# A nanobody on the strands and loops of ribosomal protein uL24

The surface this nanobody covers is a patch of strands and neighbouring loops, where positively charged side chains lie among hydrophobic ones. It belongs to large ribosomal subunit protein uL24 from the PVC group of bacteria. All structures and binding effects here come from computation, not experiment.

The target sequence: MKMHVKRGDTVLVLSGADAGKTGKVLQVFPSQARAIVEGIRQVTRHLRKSQDYPKGAIIKKEAPLHVSKLKRQASAAKSVPPRPEKKAK

The starting nanobody: QVQLVESGGGVVQAGGSLRLSCAASGSSFIIEDAAWYRQAPGNVRRLVAAIENVGDRTNYEDSVRGRFTISRDNAENTVSLQMNSLKPEDTAIYYCNVIAFLIREDKYDESWGQGTQVTVSS

Predicted starting complex, target first:
């Protein structure tokens, strides 16, 4: 179908290792029907040694996942966040 | 920014084969997801095949399943589409599409190639 999620939406992950978790959509890629969700599908990559990275590198970042695994949640108030509200942006 | 260059297109008889290649270049990137799209005259661009970096999971349009194979070579930063048993309805401009992680920019970005023509004659 068309994209049912957009940047800024809160979504529930329906399947996979992160099933049951929620997160904010950070980015969408409509052509491949994928989205990046904060805190979801964090992937660790080990870069080989190269001129740019003489000692290699370890990168950990949210990877895109197919939007069929996501359900848009209502933007109704969440439970009270445990962190100070002033740091939220 | 990642630049994509497609190659391998051309004219082929029905039943023939072609192998498309998409070379990605740029500084400090990782190809995350890649896909081939095609656009026939008068139609919208449609997904043909896709491949993920993790697990090398693939997905194909029903009309090409069993005939086309998408693959990737992370060491060469290339994405390929092996097209067998070609039919006249496969005639289209084929586009490479890549979602890449830009390491220095710490973000994902999407790139498209300029396309390569595939023409299948009966």
């Amino acid at each position: 179908m068309k994209m049912h999620v957009k940047r800024g939406d809160t979504v529930l992950v329906l399947s996979g290792a992160d099933a049951g978790k929620t997160g904010k959509v950070l980015q969408v890629f409509p052509s491949q029907a994928r989205a990046i969700v904060e805190g979801i599908r964090q992937v660790t990559r080990h870069l080989r040694k190269s001129q740019d990275y003489p000692k290699g590198a370890i990168i950990k970042k949210e990877a895109p996942l197919h939007v069929s695994k996501l359900k848009r949640q209502a933007s109704a108030a969440k439970s009270v966040p445990p962190r100070p509200e002033k740091k939220a942006k | 920014q990642v630049q994509l260059v497609e190659s391998g297109g051309g004219v082929v008889q029905a039943g023939g084969s072609l192998r498309l290649s998409c070379a990605a270049s740029g500084s400090s990137f990782i190809i995350e997801d890649a896909a081939w799209y095609r656009q026939a005259p008068g139609n919208v661009r449609r997904l043909v095949a896709a491949i993920e970096n993790v697990g090398d999971r693939t997905n194909y349009e029903d009309s090409v399943r069993g005939r086309f194979t998408i693959s990737r070579d992370n060491a060469e930063n290339t994405v390929s589409l092996q097209m067998n048993s070609l039919k006249p309805e496969d005639t289209a401009i084929y586009y490479c599409n890549v979602i890449a992680f830009l390491i220095r920019e710490d973000k994902y970005d999407e790139s498209w190639g300029q396309g390569t023509q595939v023409t299948v004659s009966s």

Numbering runs sequentially along each chain, without an antibody scheme. Each trial mutates the template, the best nanobody so far. Residues are the binder's unless identified as the target's.

## The CDR loops across the target's strands

What happens with p.Ile30Leu, p.Glu32Ser and p.Tyr108Ile? Predicted affinity decreases, and the model cannot place the binder reliably. In the template, Glu32 forms a salt bridge with the target's Arg45, while Tyr108 lies against target Phe29, Ile36 and Pro64. Losing that charge and that ring may both matter.

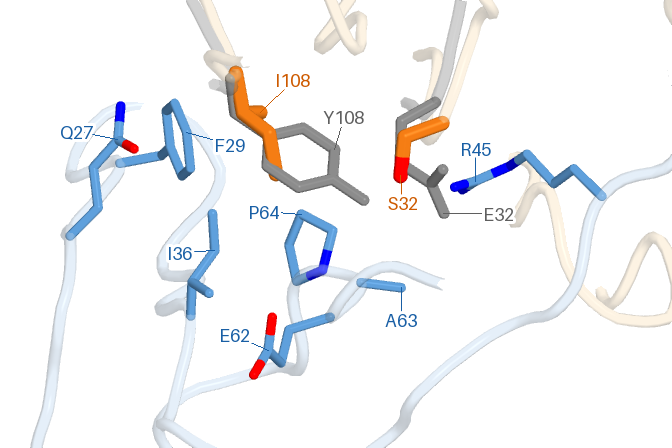
Mutations p.Tyr108Ile and p.Glu32Ser near target Phe29, Ile36 and Arg45, with old side chains gray, new ones orange and target residues blue. Only one of the repeated predictions is pictured each time, with dashes for its possible hydrogen bonds; the text counts only contacts that most of the models share.

How do p.Ser28Thr, p.Val54Ile and p.Ala100Val fare? Predicted affinity is about the same, so the template stays. Thr28 preserves the hydrogen bond to target Asp52, position 54 trades target Val43 for Arg41, and position 100 still has no lasting contact.

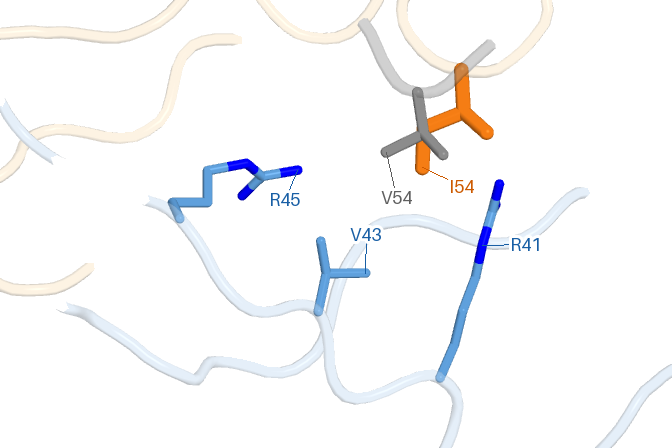
Mutation p.Val54Ile beside target Arg41, Val43 and Arg45.

What about p.Ser28Phe, p.Asp33Trp, p.Ala34Lys and p.Asn53Trp? Predicted binding is much weaker, with no dependable placement. The mutations remove Ser28's hydrogen bond and Asp33's salt bridge to target Arg34, and the added bulk may crowd the interface.

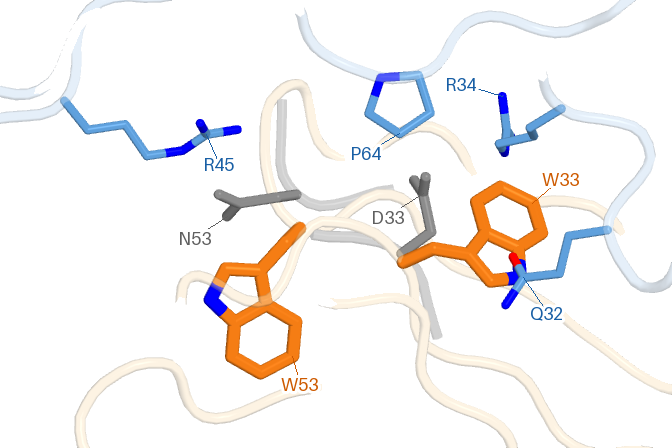
Mutations p.Asp33Trp and p.Asn53Trp, overlaid on the template's pose near target Gln32, Arg34 and Arg45.

What follows from p.Ile31Leu, p.Glu32Asp, p.Ala100Val and p.Lys107Ile? Predicted affinity is much higher, and this becomes the template. The shorter Asp32 retains the contacts with target Arg45 and Pro64, while Ile107 rests against target Gln27, where lysine had no stable partner. Asp33 gains a backbone hydrogen bond to target Gln32, although Glu52 packs less against target Arg34. Positions 31 and 100 remain out of steady contact, and no single mutation can be credited.

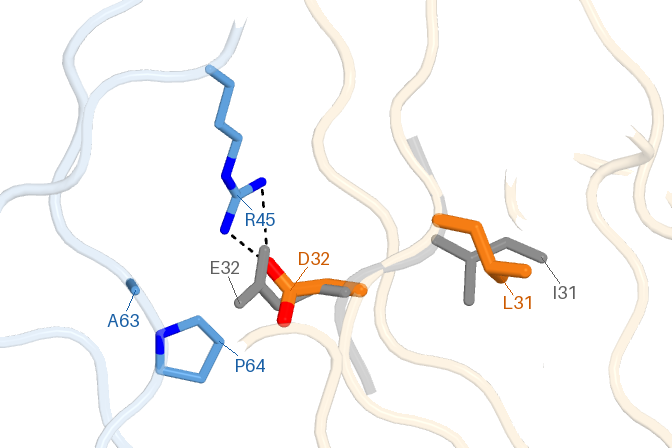
Mutations p.Glu32Asp and p.Ile31Leu near target Arg45, Ala63 and Pro64.

Where do p.Ser27Tyr, p.Asp32Arg and p.Tyr108Trp lead? Predicted affinity falls sharply, and the binding position is uncertain. Arginine puts a positive charge where Asp32 paired with target Arg45. Tryptophan also lacks the hydroxyl of Tyr108, a residue that hydrogen bonds to target Arg45 and the backbone of target Glu62.

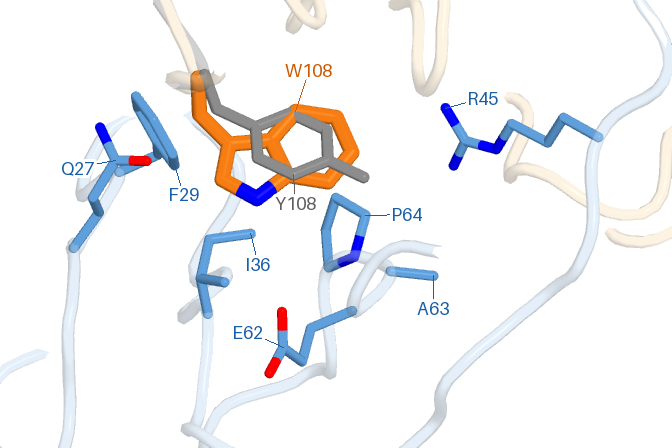
Mutation p.Tyr108Trp, overlaid on the template's pose among target Phe29, Ile36, Arg45 and Glu62.

## Around the target's Gln32 and Arg34

What do p.Ser28Lys, p.Asp33Leu and p.Asp109Met do? Predicted binding becomes much weaker. Lys28 leans on target Asp52 and Tyr53 without serine's hydrogen bond. Leu33 touches target Gln32 and Arg34, but the salt bridge is gone, as are the backbone hydrogen bonds from positions 33 and 97 to target Gln32. Nonpolar contact seems a poor substitute here.

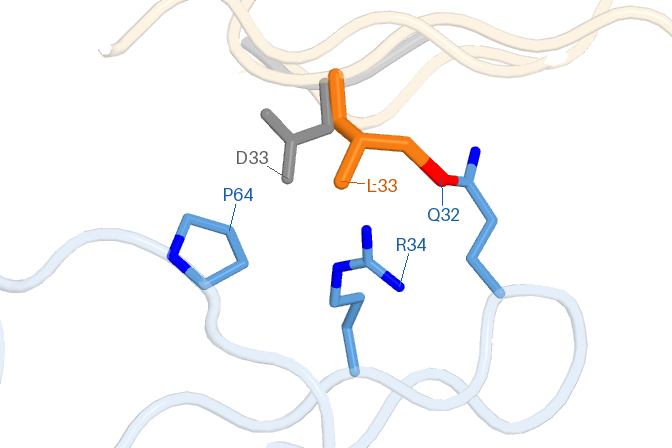
Mutation p.Asp33Leu beside target Gln32, Arg34 and Pro64.

How does the binder respond to p.Ser28Leu, p.Ile99Trp and p.Asp109Gly? Predicted affinity is lower, and the binder sits differently. Ile99 nestled against target Phe29, Gln32 and Arg34, whereas Trp99 meets target Arg45, perhaps because it is too large for the original space. Leu28 loses the bond to target Asp52.

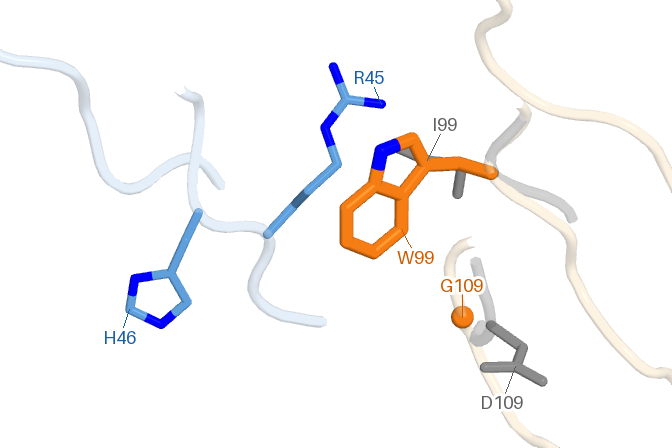
Mutations p.Ile99Trp and p.Asp109Gly near target Arg45 and His46, with the template overlaid on the new pose.

And p.Asp32Leu, p.Ile99Val, p.Val100Ala and p.Ile107Arg? Predicted affinity decreases greatly. Leu32 contacts target Ala63 and Pro64 but cannot pair with target Arg45. Val99 keeps target Phe29 while losing Gln32 and Arg34, and Arg107 leaves target Gln27. A new salt bridge from Asp33 to target Arg41 apparently does not compensate.

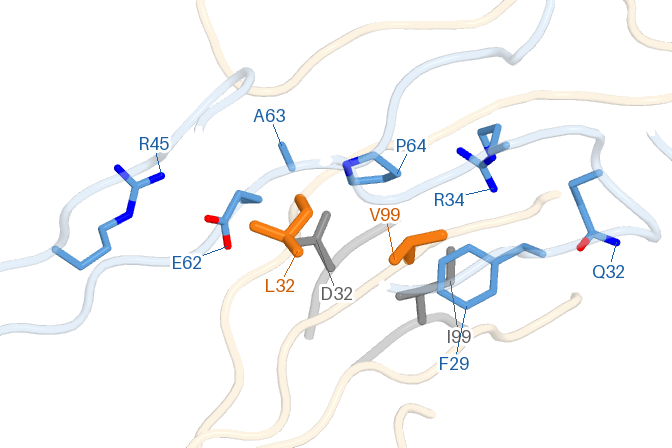
Mutations p.Ile99Val and p.Asp32Leu near target Phe29, Gln32, Arg45 and Pro64.

## CDR3 and CDR1 beside the target's charged residues

What comes of p.Ser27Arg, p.Phe101His, p.Asp106Gly and p.Asp109Ser? Predicted binding is weaker. Arg27 gains a salt bridge to target Asp52, and His101 still touches target Lys61. However, Gly106 offers that lysine only a backbone hydrogen bond in place of a salt bridge, and Ile107 slips off target Gln27. These losses may outweigh the gain.

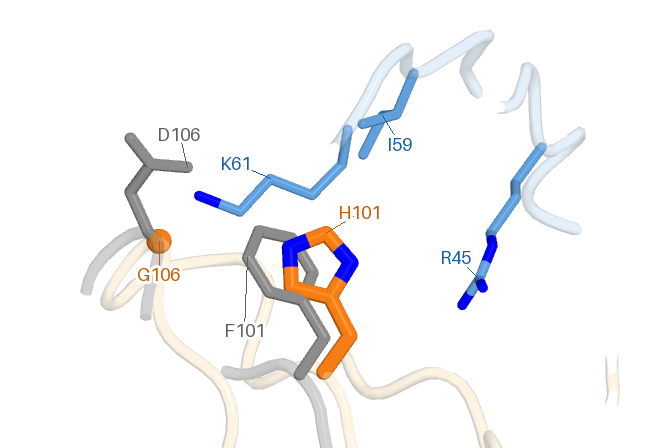
Mutations p.Phe101His and p.Asp106Gly near target Arg45, Ile59 and Lys61.

What is the effect of p.Ser28Val, p.Asp33Leu, p.Ala34Asn and p.Asp109Val? Predicted affinity is far lower. The binder adopts another orientation, in which none of these residues holds a lasting contact. The lost bonds of Ser28 and Asp33 may have helped set the original one.

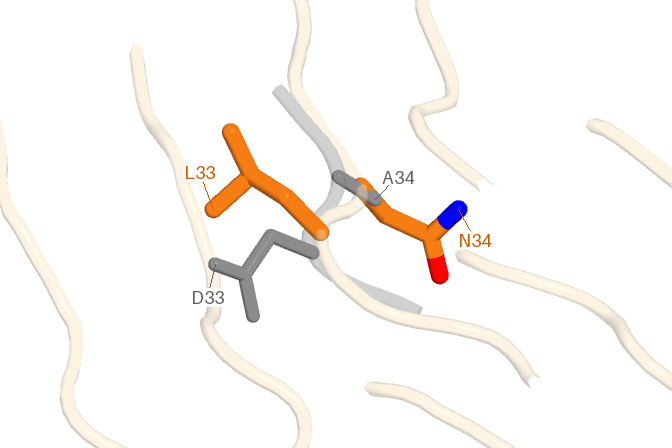
Mutations p.Asp33Leu and p.Ala34Asn, with the template overlaid on the new pose and no target residue close enough to draw.

How do p.Asp32Glu, p.Glu105Ala and p.Ile107Arg compare? Predicted affinity drops steeply. Glu32 keeps the salt bridge to target Arg45 but leaves target Pro64, Arg107 loses target Gln27, and position 105 has no stable partner either way. The changes are modest for so large an effect, though extra positive charge may be unwelcome near this basic surface.

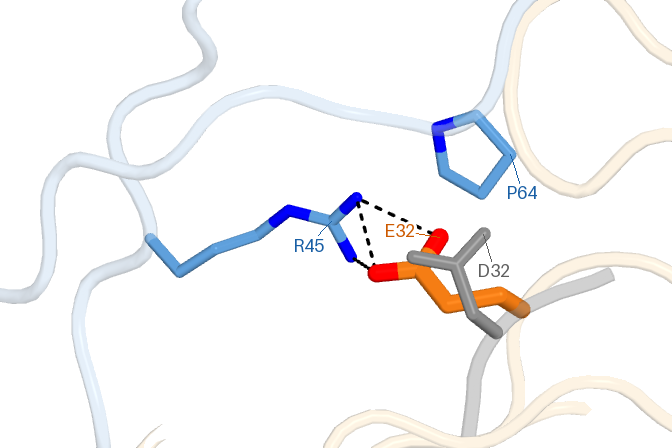
Mutation p.Asp32Glu beside target Arg45 and Pro64.

## The target's Val43 and Tyr53

What happens with p.Val54Ile, p.Arg104Glu and p.Glu105Ala? Predicted affinity increases, and this variant takes over as the template. Ile54 settles against the hydrophobic target Val43, where valine only grazed target Arg41. Glu104 hydrogen bonds to target Tyr53, whereas arginine had no steady partner, though Ile103 loses target Ile59. Since p.Val54Ile earlier appeared in a neutral trial, Glu104 is a plausible contributor, but it is not tested alone.

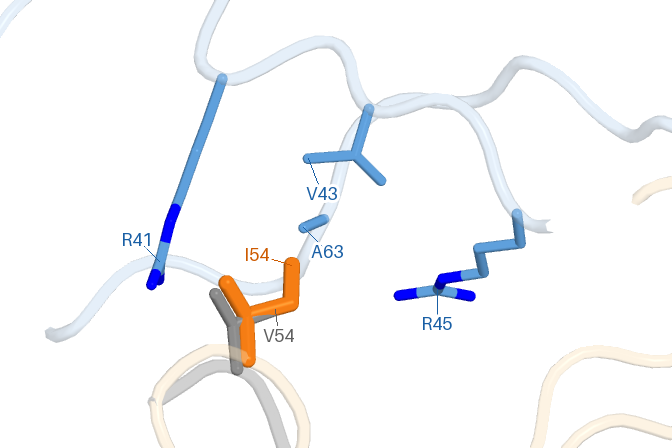
Mutation p.Val54Ile near target Arg41, Val43 and Arg45.

What do p.Ser28Phe, p.Asp32Tyr and p.Phe101Tyr bring? Predicted binding is far weaker, and no trustworthy arrangement emerges. In this template Ser28 hydrogen bonds to target Tyr53 and, through a backbone contact, to target Asp52. A ring may not fit there, and Tyr32 gives up the charge that suits target Arg45.

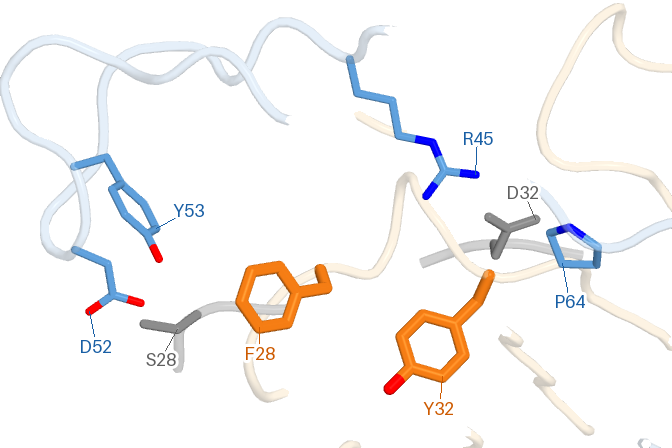
Mutations p.Ser28Phe and p.Asp32Tyr, overlaid on the template's pose near target Arg45, Asp52 and Tyr53.

What about p.Ser28Arg, p.Phe101Trp and p.Ile107Leu? Predicted affinity is much lower. Trp101 adds target Arg45 and Leu47 to its contacts with target Ile59 and Lys61, but Ile30 loses that leucine. Arg28 moves to target Ser50, Ile103 and Glu104 let go of target Tyr53, and Leu107 only brushes target Gln27. The larger side chains may displace their neighbours.

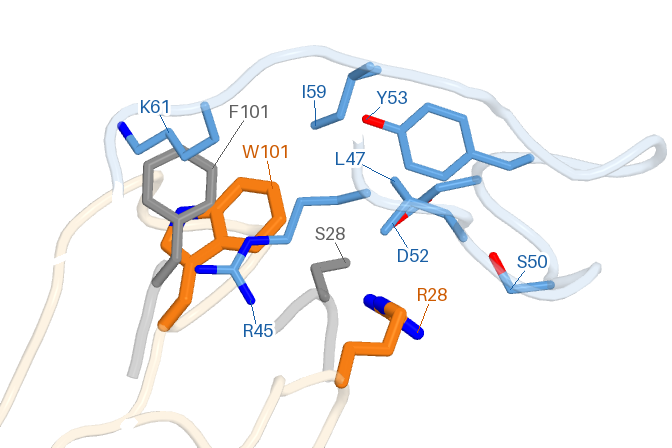
Mutations p.Phe101Trp and p.Ser28Arg near target Leu47, Ser50, Tyr53 and Lys61.

Where do p.Asp32Glu, p.Ile54Val, p.Val100Ala and p.Ile107Lys, all starting residues, leave the design? Predicted affinity decreases greatly. Glu32 keeps both its partners and Val54 reaches target Arg41 as well as Val43, but Lys107 scarcely meets target Gln27. Backbone hydrogen bonds from Ser28 to target Asp52 and from Asp33 to target Gln32 disappear, suggesting a subtly poorer fit.

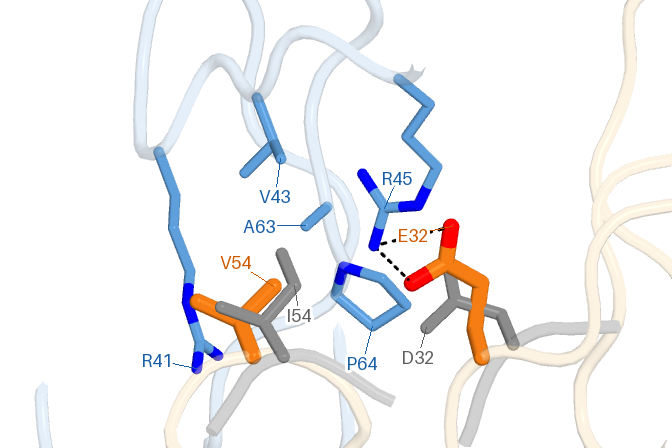
Mutations p.Ile54Val and p.Asp32Glu near target Arg41, Val43, Arg45 and Pro64.

## CDR3 over the target's Phe29

How do p.Ile99Val, p.Ile107Arg and p.Tyr108Ile fare? Predicted binding is much weaker, and the model finds no reliable fit. Both Ile99 and Tyr108 covered target Phe29, so shrinking them probably leaves it poorly buried, while Arg107 replaces the isoleucine that met target Gln27.

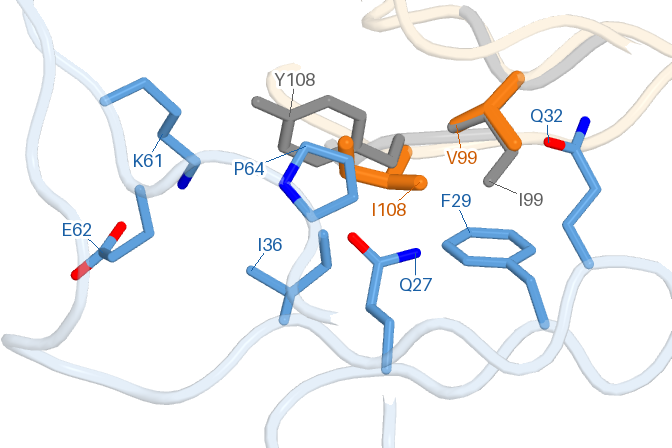
Mutations p.Tyr108Ile and p.Ile99Val, overlaid on the template's pose near target Phe29, Gln32 and Ile36.

What follows from p.Ser28Thr, p.Asp32Glu, p.Asn97Ile and p.Tyr108His? Predicted affinity is far lower, with the placement in doubt. Isoleucine cannot reproduce Asn97's side-chain hydrogen bond to target Gln32. Histidine is aromatic but shorter than tyrosine, and may fall short of the target's Glu62 backbone.

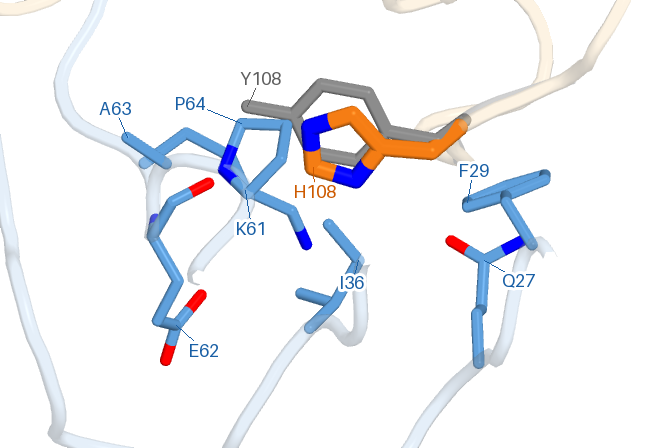
Mutation p.Tyr108His, overlaid on the template's pose among target Phe29, Ile36, Glu62 and Pro64.

And p.Asp33Asn, p.Tyr108Ile and p.Glu110Arg? Predicted affinity falls a long way, and the binder's position is unresolved. Asn33 lacks the charge to pair with target Arg34, and Ile108 lacks the ring. Arg110 reverses the charge of a residue that touched target Phe29 and hydrogen bonded to target Ser31.

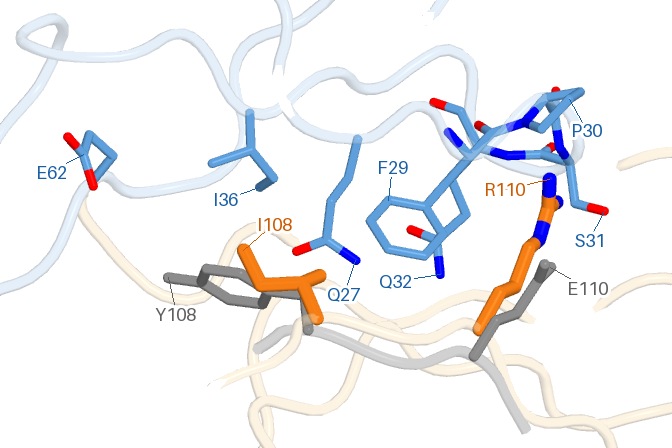
Mutations p.Tyr108Ile and p.Glu110Arg, overlaid on the template's pose near target Phe29, Ser31 and Ile36.

## What this surface asks of a binder

The best design overall carries p.Ile31Leu, p.Glu32Asp, p.Val54Ile, p.Ala100Val, p.Arg104Glu, p.Glu105Ala and p.Lys107Ile. Its interface is modelled with confidence, and its predicted affinity is much higher than at the start.

Its sequence: QVQLVESGGGVVQAGGSLRLSCAASGSSFILDDAAWYRQAPGNVRRLVAAIENIGDRTNYEDSVRGRFTISRDNAENTVSLQMNSLKPEDTAIYYCNVIVFLIEADIYDESWGQGTQVTVSS

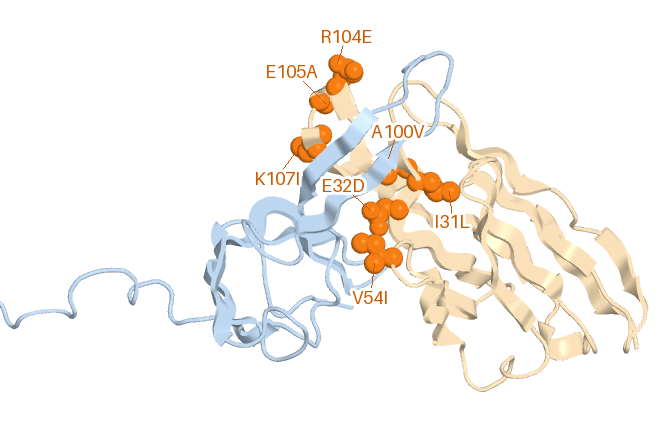
The final complex, with the target pale blue, the binder pale orange and side chains that differ from the start as orange spheres.

Because mutations always came in groups, preferences at single positions are inferences. The predictions favor acidic partners for the target's basic residues: Asp32 for target Arg45, Asp33 and Glu52 for target Arg34, and Asp106 for target Lys61. They favor Tyr108 and Ile99 over target Phe29, Phe101 against target Ile59, and isoleucines at 54 and 107 beside target Val43 and Gln27. Hydrogen bonds complete the fit, with a small Ser28 and Glu104 at target Tyr53, and Asn97 at target Gln32.

The predictions disfavor bulky residues at 28, loss of negative charge at 32 or 33, and lysine or arginine at 107. They also argue against replacing Tyr108, since every variant that does so has weaker predicted binding and cannot be placed reliably.